Editing a helical minibinder against a ferredoxin subunit

The surface this binder covers runs from an alanine-rich helix across several short strands and loops, with acidic side chains scattered among small hydrophobic patches. It belongs to the ferredoxin subunit of a non-heme iron oxygenase from a Chloroflexota bacterium. All structures and binding effects here come from computation rather than measurement.

The target sequence is MGFRAAEAAVAAADAAASGGGSGDDFEEVADSTVVPEGEVIGVDVAGQHVVVGRVDGQVYAIGGICTHQYAELEEGGLDGEIVMCPLHDSGFNIKTGAAVRLPASTPVPTYAVKEENGKIYVGRQPAAQS

The starting binder, 91 residues in three helices, is MSLSPEERREALRRYRRYSRLLRELRREMEREFDRVSRHRDQLRVARRYYRRFLELYYRIVARNDDRSIYRLARRYHRKFRRLLEYLEENQ

Modelled complex:
Amino acid sequence: MGFRAAEAAVAAADAAASGGGSGDDFEEVADSTVVPEGEVIGVDVAGQHVVVGRVDGQVYAIGGICTHQYAELEEGGLDGEIVMCPLHDSGFNIKTGAAVRLPASTPVPTYAVKEENGKIYVGRQPAAQS
Amino acid sequence: MSLSPEERREALRRYRRYSRLLRELRREMEREFDRVSRHRDQLRVARRYYRRFLELYYRIVARNDDRSIYRLARRYHRKFRRLLEYLEENQ
Repeated sequence: MGFRAAEAAVAAADAAASGGGSGDDFEEVADSTVVPEGEVIGVDVAGQHVVVGRVDGQVYAIGGICTHQYAELEEGGLDGEIVMCPLHDSGFNIKTGAAVRLPASTPVPTYAVKEENGKIYVGRQPAAQS
Repeated sequence: MSLSPEERREALRRYRRYSRLLRELRREMEREFDRVSRHRDQLRVARRYYRRFLELYYRIVARNDDRSIYRLARRYHRKFRRLLEYLEENQ
């Protein structure tokens, strides 16, 4: 079993133990201060790699793994609304998860986000891919 | 907690540096883990990297300069520990 498969298995086991989603929908992932305007960070939500970024004062979250070559997207940064892959300049819209710059053509999932009391929370279940 | 803009930028740079170091350690672990196929060897890799992570973790905790950095380190601690526990349980 590969490393990423082992990580996913741990995440699945932990999600099952915690009641599996909608009843406990959100996980605290970061302090608001570590996601300033125009920046992204990588976080772990129920064993899933997610990037969180701030655009025009609002926080958004999408799957953090580039669908072309599986790089971690937070390493590429944010260009406007587009999270850039560090390997081949694929780009994903942080609001919708859509792949908007080739070579990646498959979207990443979006995650519900809320920001309360100086903390950022991300939903444990991905929403729809666009 | 009224940090100046300068202090906030410095805290964010330190957070990103530790975040990068932790991710690089995880990525190195991934490469070594994927080079072996036997469960026993994968468990050995996981134990070795958990120990290396703990060395970094204690340096981060000892500096204790920002709650966000401490929380980051705790999240990685949980990640590595849970992986090691999972592998030990599924031998």

The binder meets the target mainly through its first and third helices. Each mutant is compared with the template, meaning the best design so far, and every edit is in the binder.

In our computational screen, arginine 27 to methionine with arginine 75 to valine is predicted to weaken binding. Arg27 pairs with target Glu72, and Arg75 hydrogen-bonds to the backbone of target Val29. Neither replacement can do those jobs, and the mutant has no reliable placement on the target.

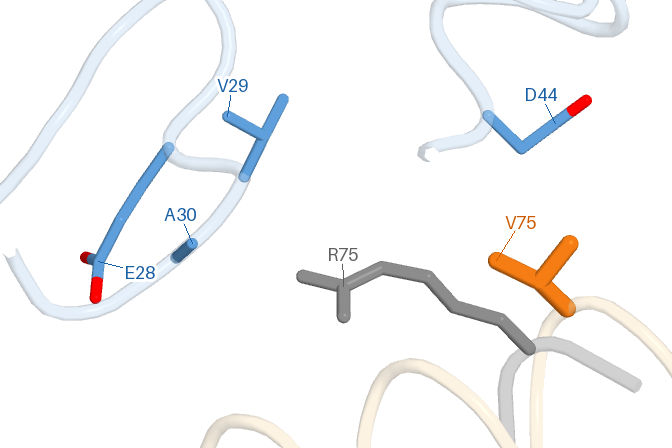
Arginine 75 to valine near target Glu28, Val29 and Asp44, with the old side chain gray, the new one orange and target residues blue. In every panel, a dashed line is a polar contact in that particular model; only those that persist from model to model count as bonds in the text.

Introduced into the template, tyrosine 15 to phenylalanine with arginine 23 to tyrosine produces a predicted loss in binding. Tyr15 rests on target Val34, while Arg23 bridges to target Glu72, Glu74 and Glu75. The docking becomes uncertain; I suspect the missing charge, though the edits are not separated.

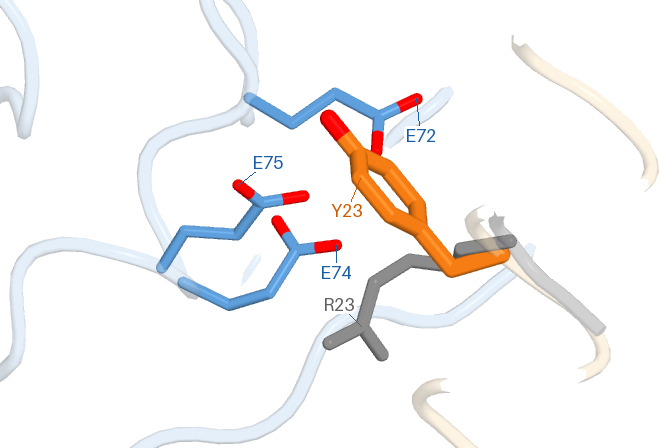
Arginine 23 to tyrosine, overlaid on the template's pose, with target Glu72, Glu74 and Glu75.

It would seem that leucine 12 to tyrosine, arginine 26 to valine and arginine 82 to lysine leave predicted affinity lower. Leu12 covers target Val34 and Pro36, Arg26 touches target Phe3 and pairs with Glu7, and Arg82 pairs with target Asp14. With no dependable model of the complex, blame is hard to assign.

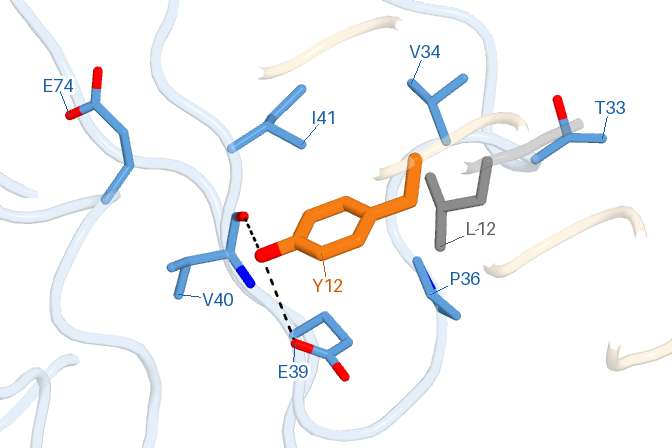
Leucine 12 to tyrosine near target Val34, Pro36 and Ile41.

Arginine 67 to lysine with arginine 82 to alanine leaves the design about as good a predicted binder. Either residue at 67 only grazes target Asp31. Ala82 gives up the salt bridge to target Asp14 and most of the contact with Val10, so these appear dispensable. The template stays.

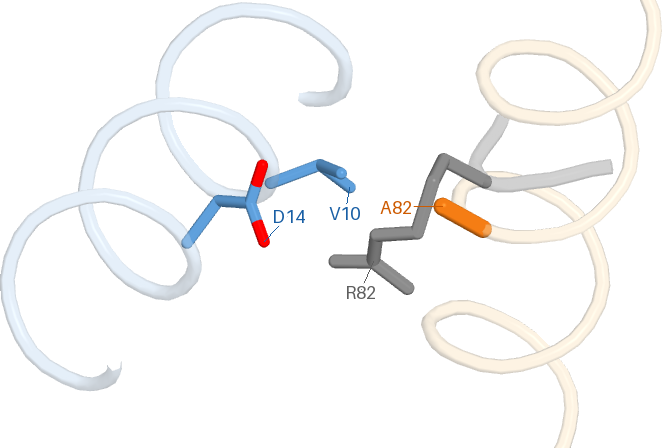
Arginine 82 to alanine beside target Val10 and Asp14.

Phenylalanine 33 to tryptophan with valine 61 to isoleucine is predicted to weaken binding greatly. Phe33 lies against target Gly2 and Phe3, whereas Val61 makes no lasting target contact. No convincing pose remains. The larger ring may not fit, or the isoleucine may disturb the binder's own packing.

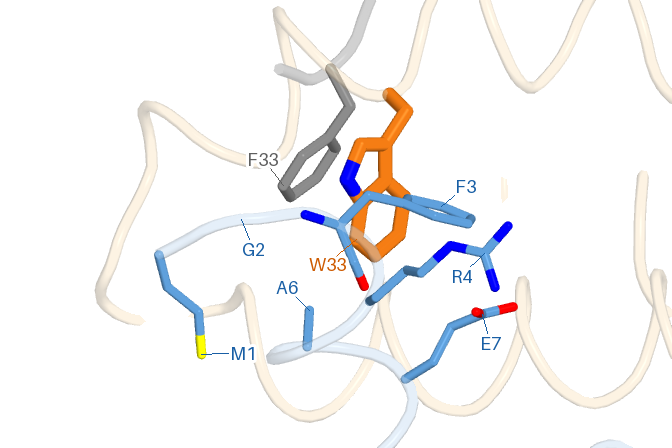
Phenylalanine 33 to tryptophan, overlaid on the template's pose, with target Gly2, Phe3 and Ala6.

Arginine 16 to methionine, lysine 79 to glycine and arginine 82 to histidine produce a large loss in computed binding, with no settled pose. Arg16 pairs with target Glu39, Arg82 with target Asp14, and Lys79 brushes target Asp44. Since position 82 tolerates alanine, the other lost charges, or glycine loosening the helix, seem likelier causes.

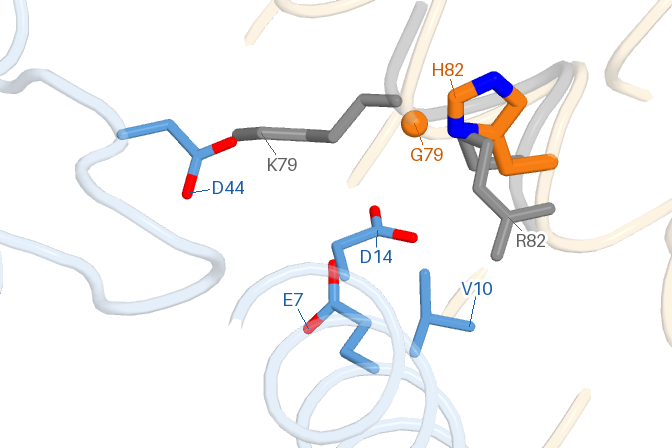
Arginine 82 to histidine and lysine 79 to glycine, overlaid on the template's pose, with target Glu7, Asp14 and Asp44.

Arginine 26 to proline with arginine 75 to leucine appears to leave modelled affinity lower, and the binder's placement is unresolved. Proline cannot pair with target Glu7 and tends to break a helix. Leucine, like valine earlier, has no side-chain donor for the backbone of target Val29.

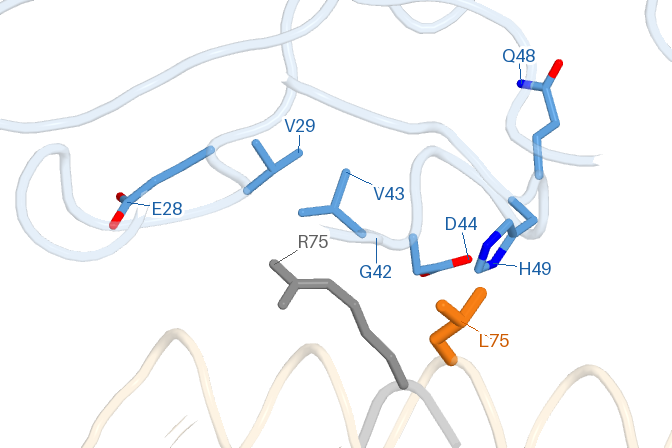
Arginine 75 to leucine near target Val29, Gly42 and Asp44.

Arginine 26 to glutamate with aspartate 34 to glutamine makes a weaker predicted binder. Glu26 might suit nearby target Arg4, but it would repel target Glu7, and Gln34 may not preserve the aspartate's hydrogen bond to the backbone of target Phe3. The pose is too uncertain to check either idea.

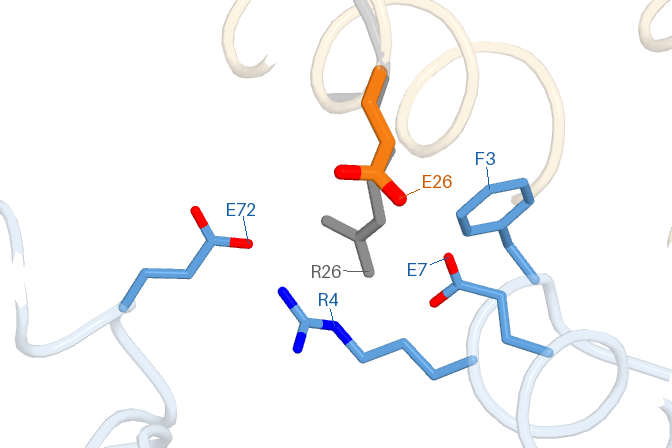
Arginine 26 to glutamate, overlaid on the template's pose, with target Phe3, Arg4 and Glu7.

In the screen, arginine 23 to threonine, arginine 26 to isoleucine and arginine 67 to lysine are predicted to weaken binding, again without a trustworthy pose. Lys67 was tolerated earlier. That points to the other edits, which put short, uncharged side chains where arginines reach target Glu7 and the cluster around Glu74.

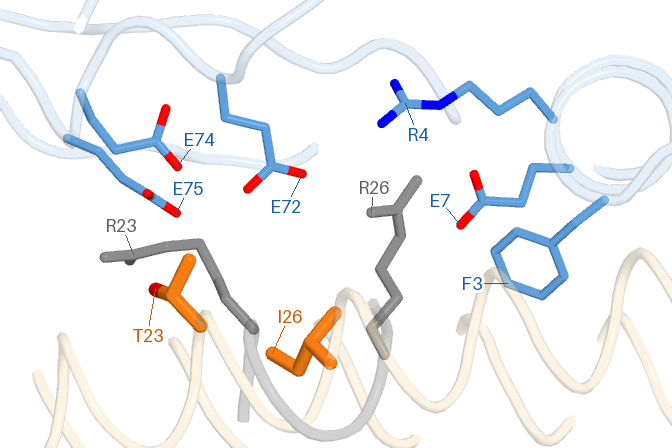
Arginine 23 to threonine and arginine 26 to isoleucine, overlaid on the template's pose, with target Glu7, Glu72, Glu74 and Glu75.

In the template, serine 68 to isoleucine with lysine 79 to tyrosine produces a predicted loss in binding. Ser68 hydrogen-bonds to target Asp31, which isoleucine cannot do, and tyrosine removes a positive charge near target Asp44. Either could explain why the mutant finds no clear seat.

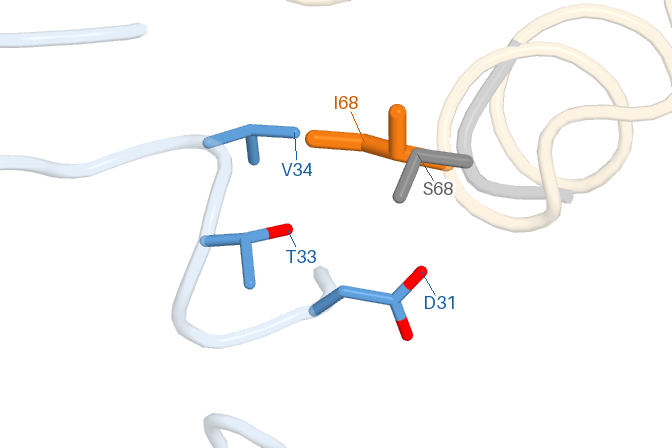
Serine 68 to isoleucine, overlaid on the template's pose, with target Asp31, Thr33 and Val34.

It would seem that glutamate 6 to alanine with arginine 71 to isoleucine leaves predicted affinity much higher. Position 6 has no steady contact either way. Arg71 sits near the like charge of target Lys119, whereas Ile71 nestles against target Glu28 and Val29. Trading repulsion for packing is the plausible cause, though it is not isolated. Binder Tyr15 also gains contacts with target Ile41 and Gly42, while binder Arg75 leaves target Val29. This mutant becomes the template.

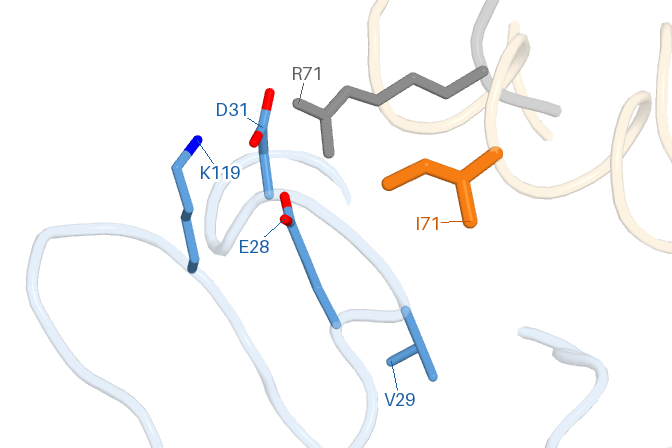
Arginine 71 to isoleucine with target Glu28, Val29 and Lys119.

Arginine 27 to glutamate with isoleucine 71 to leucine leaves a far weaker predicted binder. Leu71 keeps the isoleucine's partners, but Glu27 loses the bridge to target Glu72, and binder Arg23 no longer lies against target Glu74. Reversing a charge beside this acidic cluster is probably the larger cost.

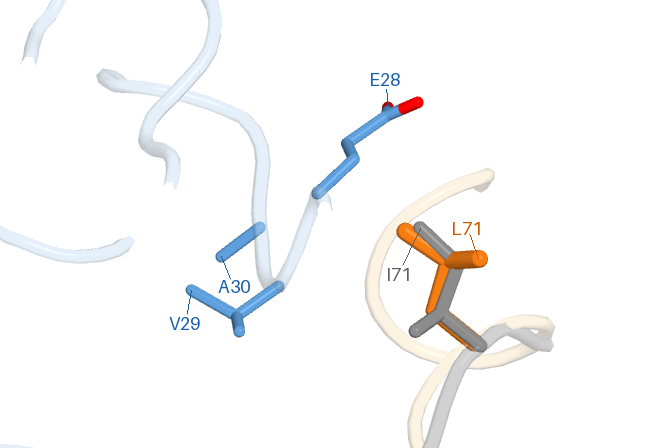
Isoleucine 71 to leucine against target Glu28 and Val29.

Arginine 23 to lysine with arginine 82 to methionine is predicted to leave binding essentially unchanged. Lys23 retains the bridges to target Glu72, Glu74 and Glu75. Met82 lies along target Val10 and Asp14, and binder Arg78 takes over the pairing with Asp14, perhaps compensating. Neither edit is kept.

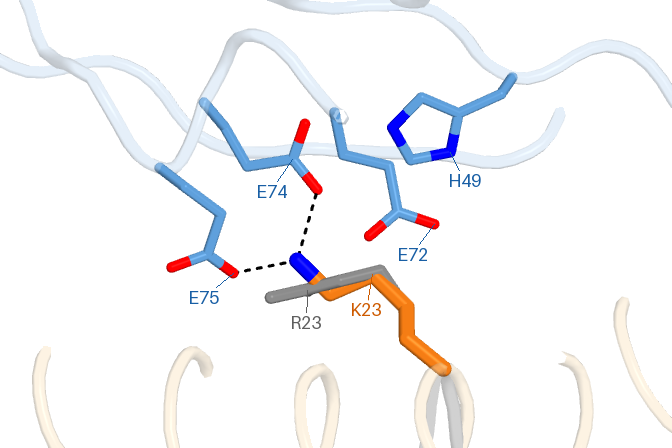
Arginine 23 to lysine among target Glu72, Glu74 and Glu75.

Introduced together, alanine 11 to leucine and arginine 67 to histidine produce a loss in modelled binding. Leu11 makes fuller contact with target Thr33 and Val34, but His67 forfeits the bridge that Arg67 now makes to target Glu28. The binder shifts, and its Tyr15 loses a hydrogen bond to target Gly42. The added packing apparently does not cover these costs.

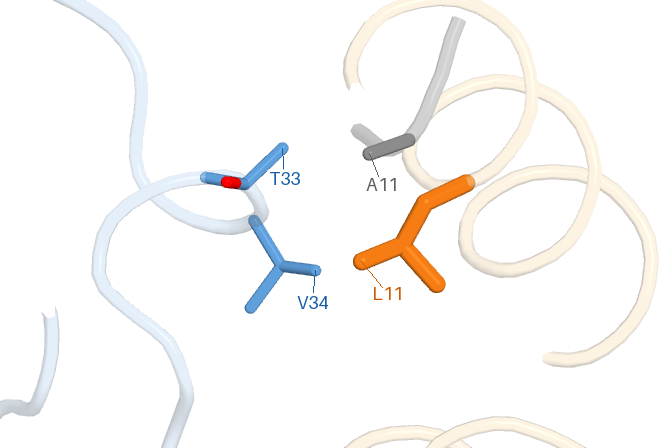
Alanine 11 to leucine beside target Thr33 and Val34.

Arginine 75 to glycine with leucine 83 to histidine seems to leave computed affinity lower. In this template Arg75 pairs with target Glu27 and bonds to the backbone of Glu28 and Asp44, all of which glycine gives up. His83 gains a hydrogen bond to target Glu7 but abandons the leucine's hydrophobic contacts with target Ala6 and Val10.

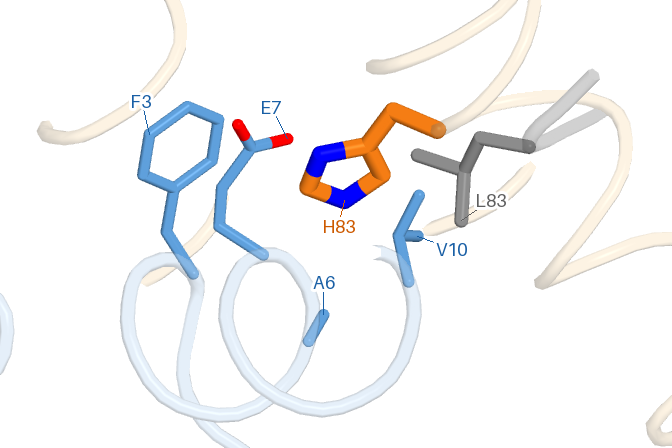
Leucine 83 to histidine with target Phe3, Ala6, Glu7 and Val10.

Leucine 56 to alanine with phenylalanine 80 to tyrosine makes a stronger predicted binder. Neither original residue holds a steady target contact, nor does Ala56. Tyr80, however, leans on target Phe3 and hydrogen-bonds to Glu7, making its hydroxyl the likely source of the gain. Both edits enter the template.

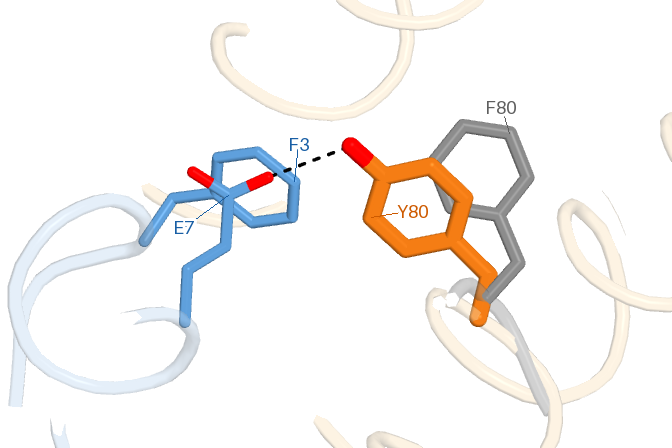
Phenylalanine 80 to tyrosine with target Phe3 and Glu7.

In our screen, arginine 23 to lysine, glutamine 42 to histidine and lysine 79 to arginine are predicted to strengthen binding. Lys23 keeps only the bridge to target Glu74, and His42 loses the hydrogen bond to target Met1. But where Lys79 pairs with target Asp44 alone, Arg79 also reaches Glu7 and Glu72 and rests against His49. Its broad guanidinium group probably outweighs those losses. All three edits are carried forward.

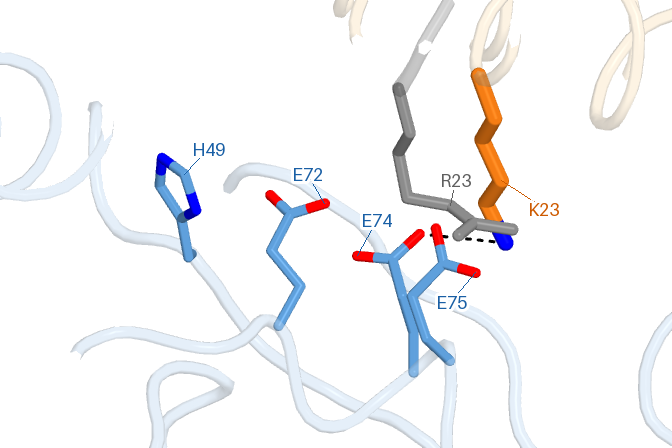
Arginine 23 to lysine near target His49, Glu72, Glu74 and Glu75.

Alanine 11 to leucine with alanine 62 to arginine produces a large predicted loss in binding. Neither position holds the target before or after, so direct contacts do not explain it. The binder moves, parting its Tyr15 from target Ile41 and its Lys23 from target Glu74. Both mutants carrying Leu11 shift, which casts some suspicion on bulk there.

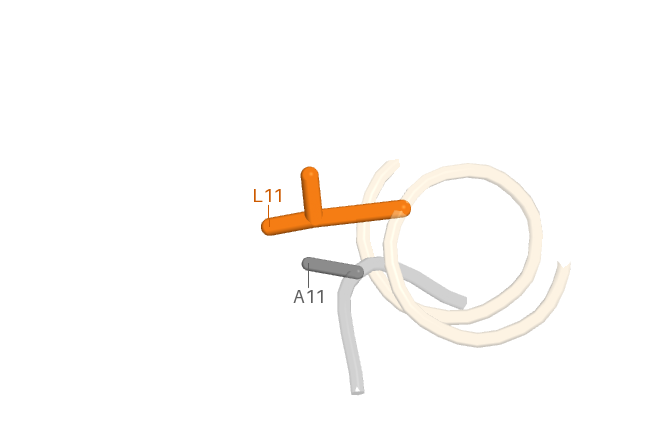
Alanine 11 to leucine, with the old binder overlaid on the new pose and no target residue near enough to draw.

It would seem that arginine 75 to glutamate with leucine 83 to phenylalanine leaves predicted affinity far lower, with no credible pose. Arg75 here bridges target Asp44 and Glu74 and bonds to the backbone of Gly42, so glutamate would face like charges. Phenylalanine may also crowd the spot Leu83 fills among target Phe3, Ala6 and Val10.

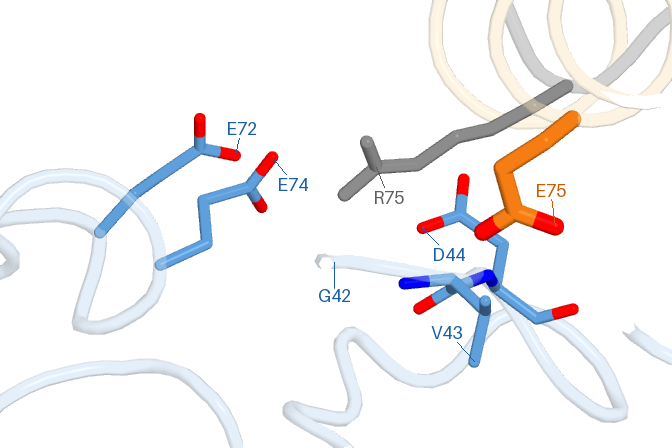
Arginine 75 to glutamate, overlaid on the template's pose, with target Gly42, Asp44 and Glu74.

The best design therefore carries Ala6, Lys23, His42, Ala56, Ile71, Arg79 and Tyr80. It is predicted to bind far better than the start, with a confidently modelled interface.

Its sequence is MSLSPAERREALRRYRRYSRLLKELRREMEREFDRVSRHRDHLRVARRYYRRFLEAYYRIVARNDDRSIYILARRYHRRYRRLLEYLEENQ

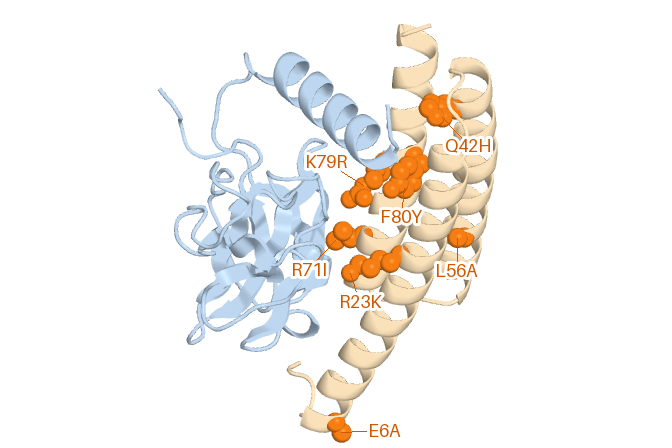
The final complex, with the target pale blue, the binder pale orange and side chains that differ from the start as orange spheres.

The predictions favor long, positive side chains facing this target's acids: arginine at binder positions 75 and 79 around target Asp44, arginine or lysine at 23 by target Glu74, and arginines at 16, 26 and 27. Position 71, near target Lys119, is the exception, where isoleucine against target Val29 is preferred. Around target Phe3 they favor Phe33, Leu83 and a tyrosine at 80 that can also bond to target Glu7. Binder Leu12 and Tyr15 cover target Val34, and binder Ser68 supplies a small polar partner for target Asp31. Position 82 is comparatively forgiving.

With the caution that every edit came in company, the predictions argue against acidic or uncharged replacements at 23, 26, 27 and 75, glycine or proline within the contact helices, and added bulk at 11, 33 and 83.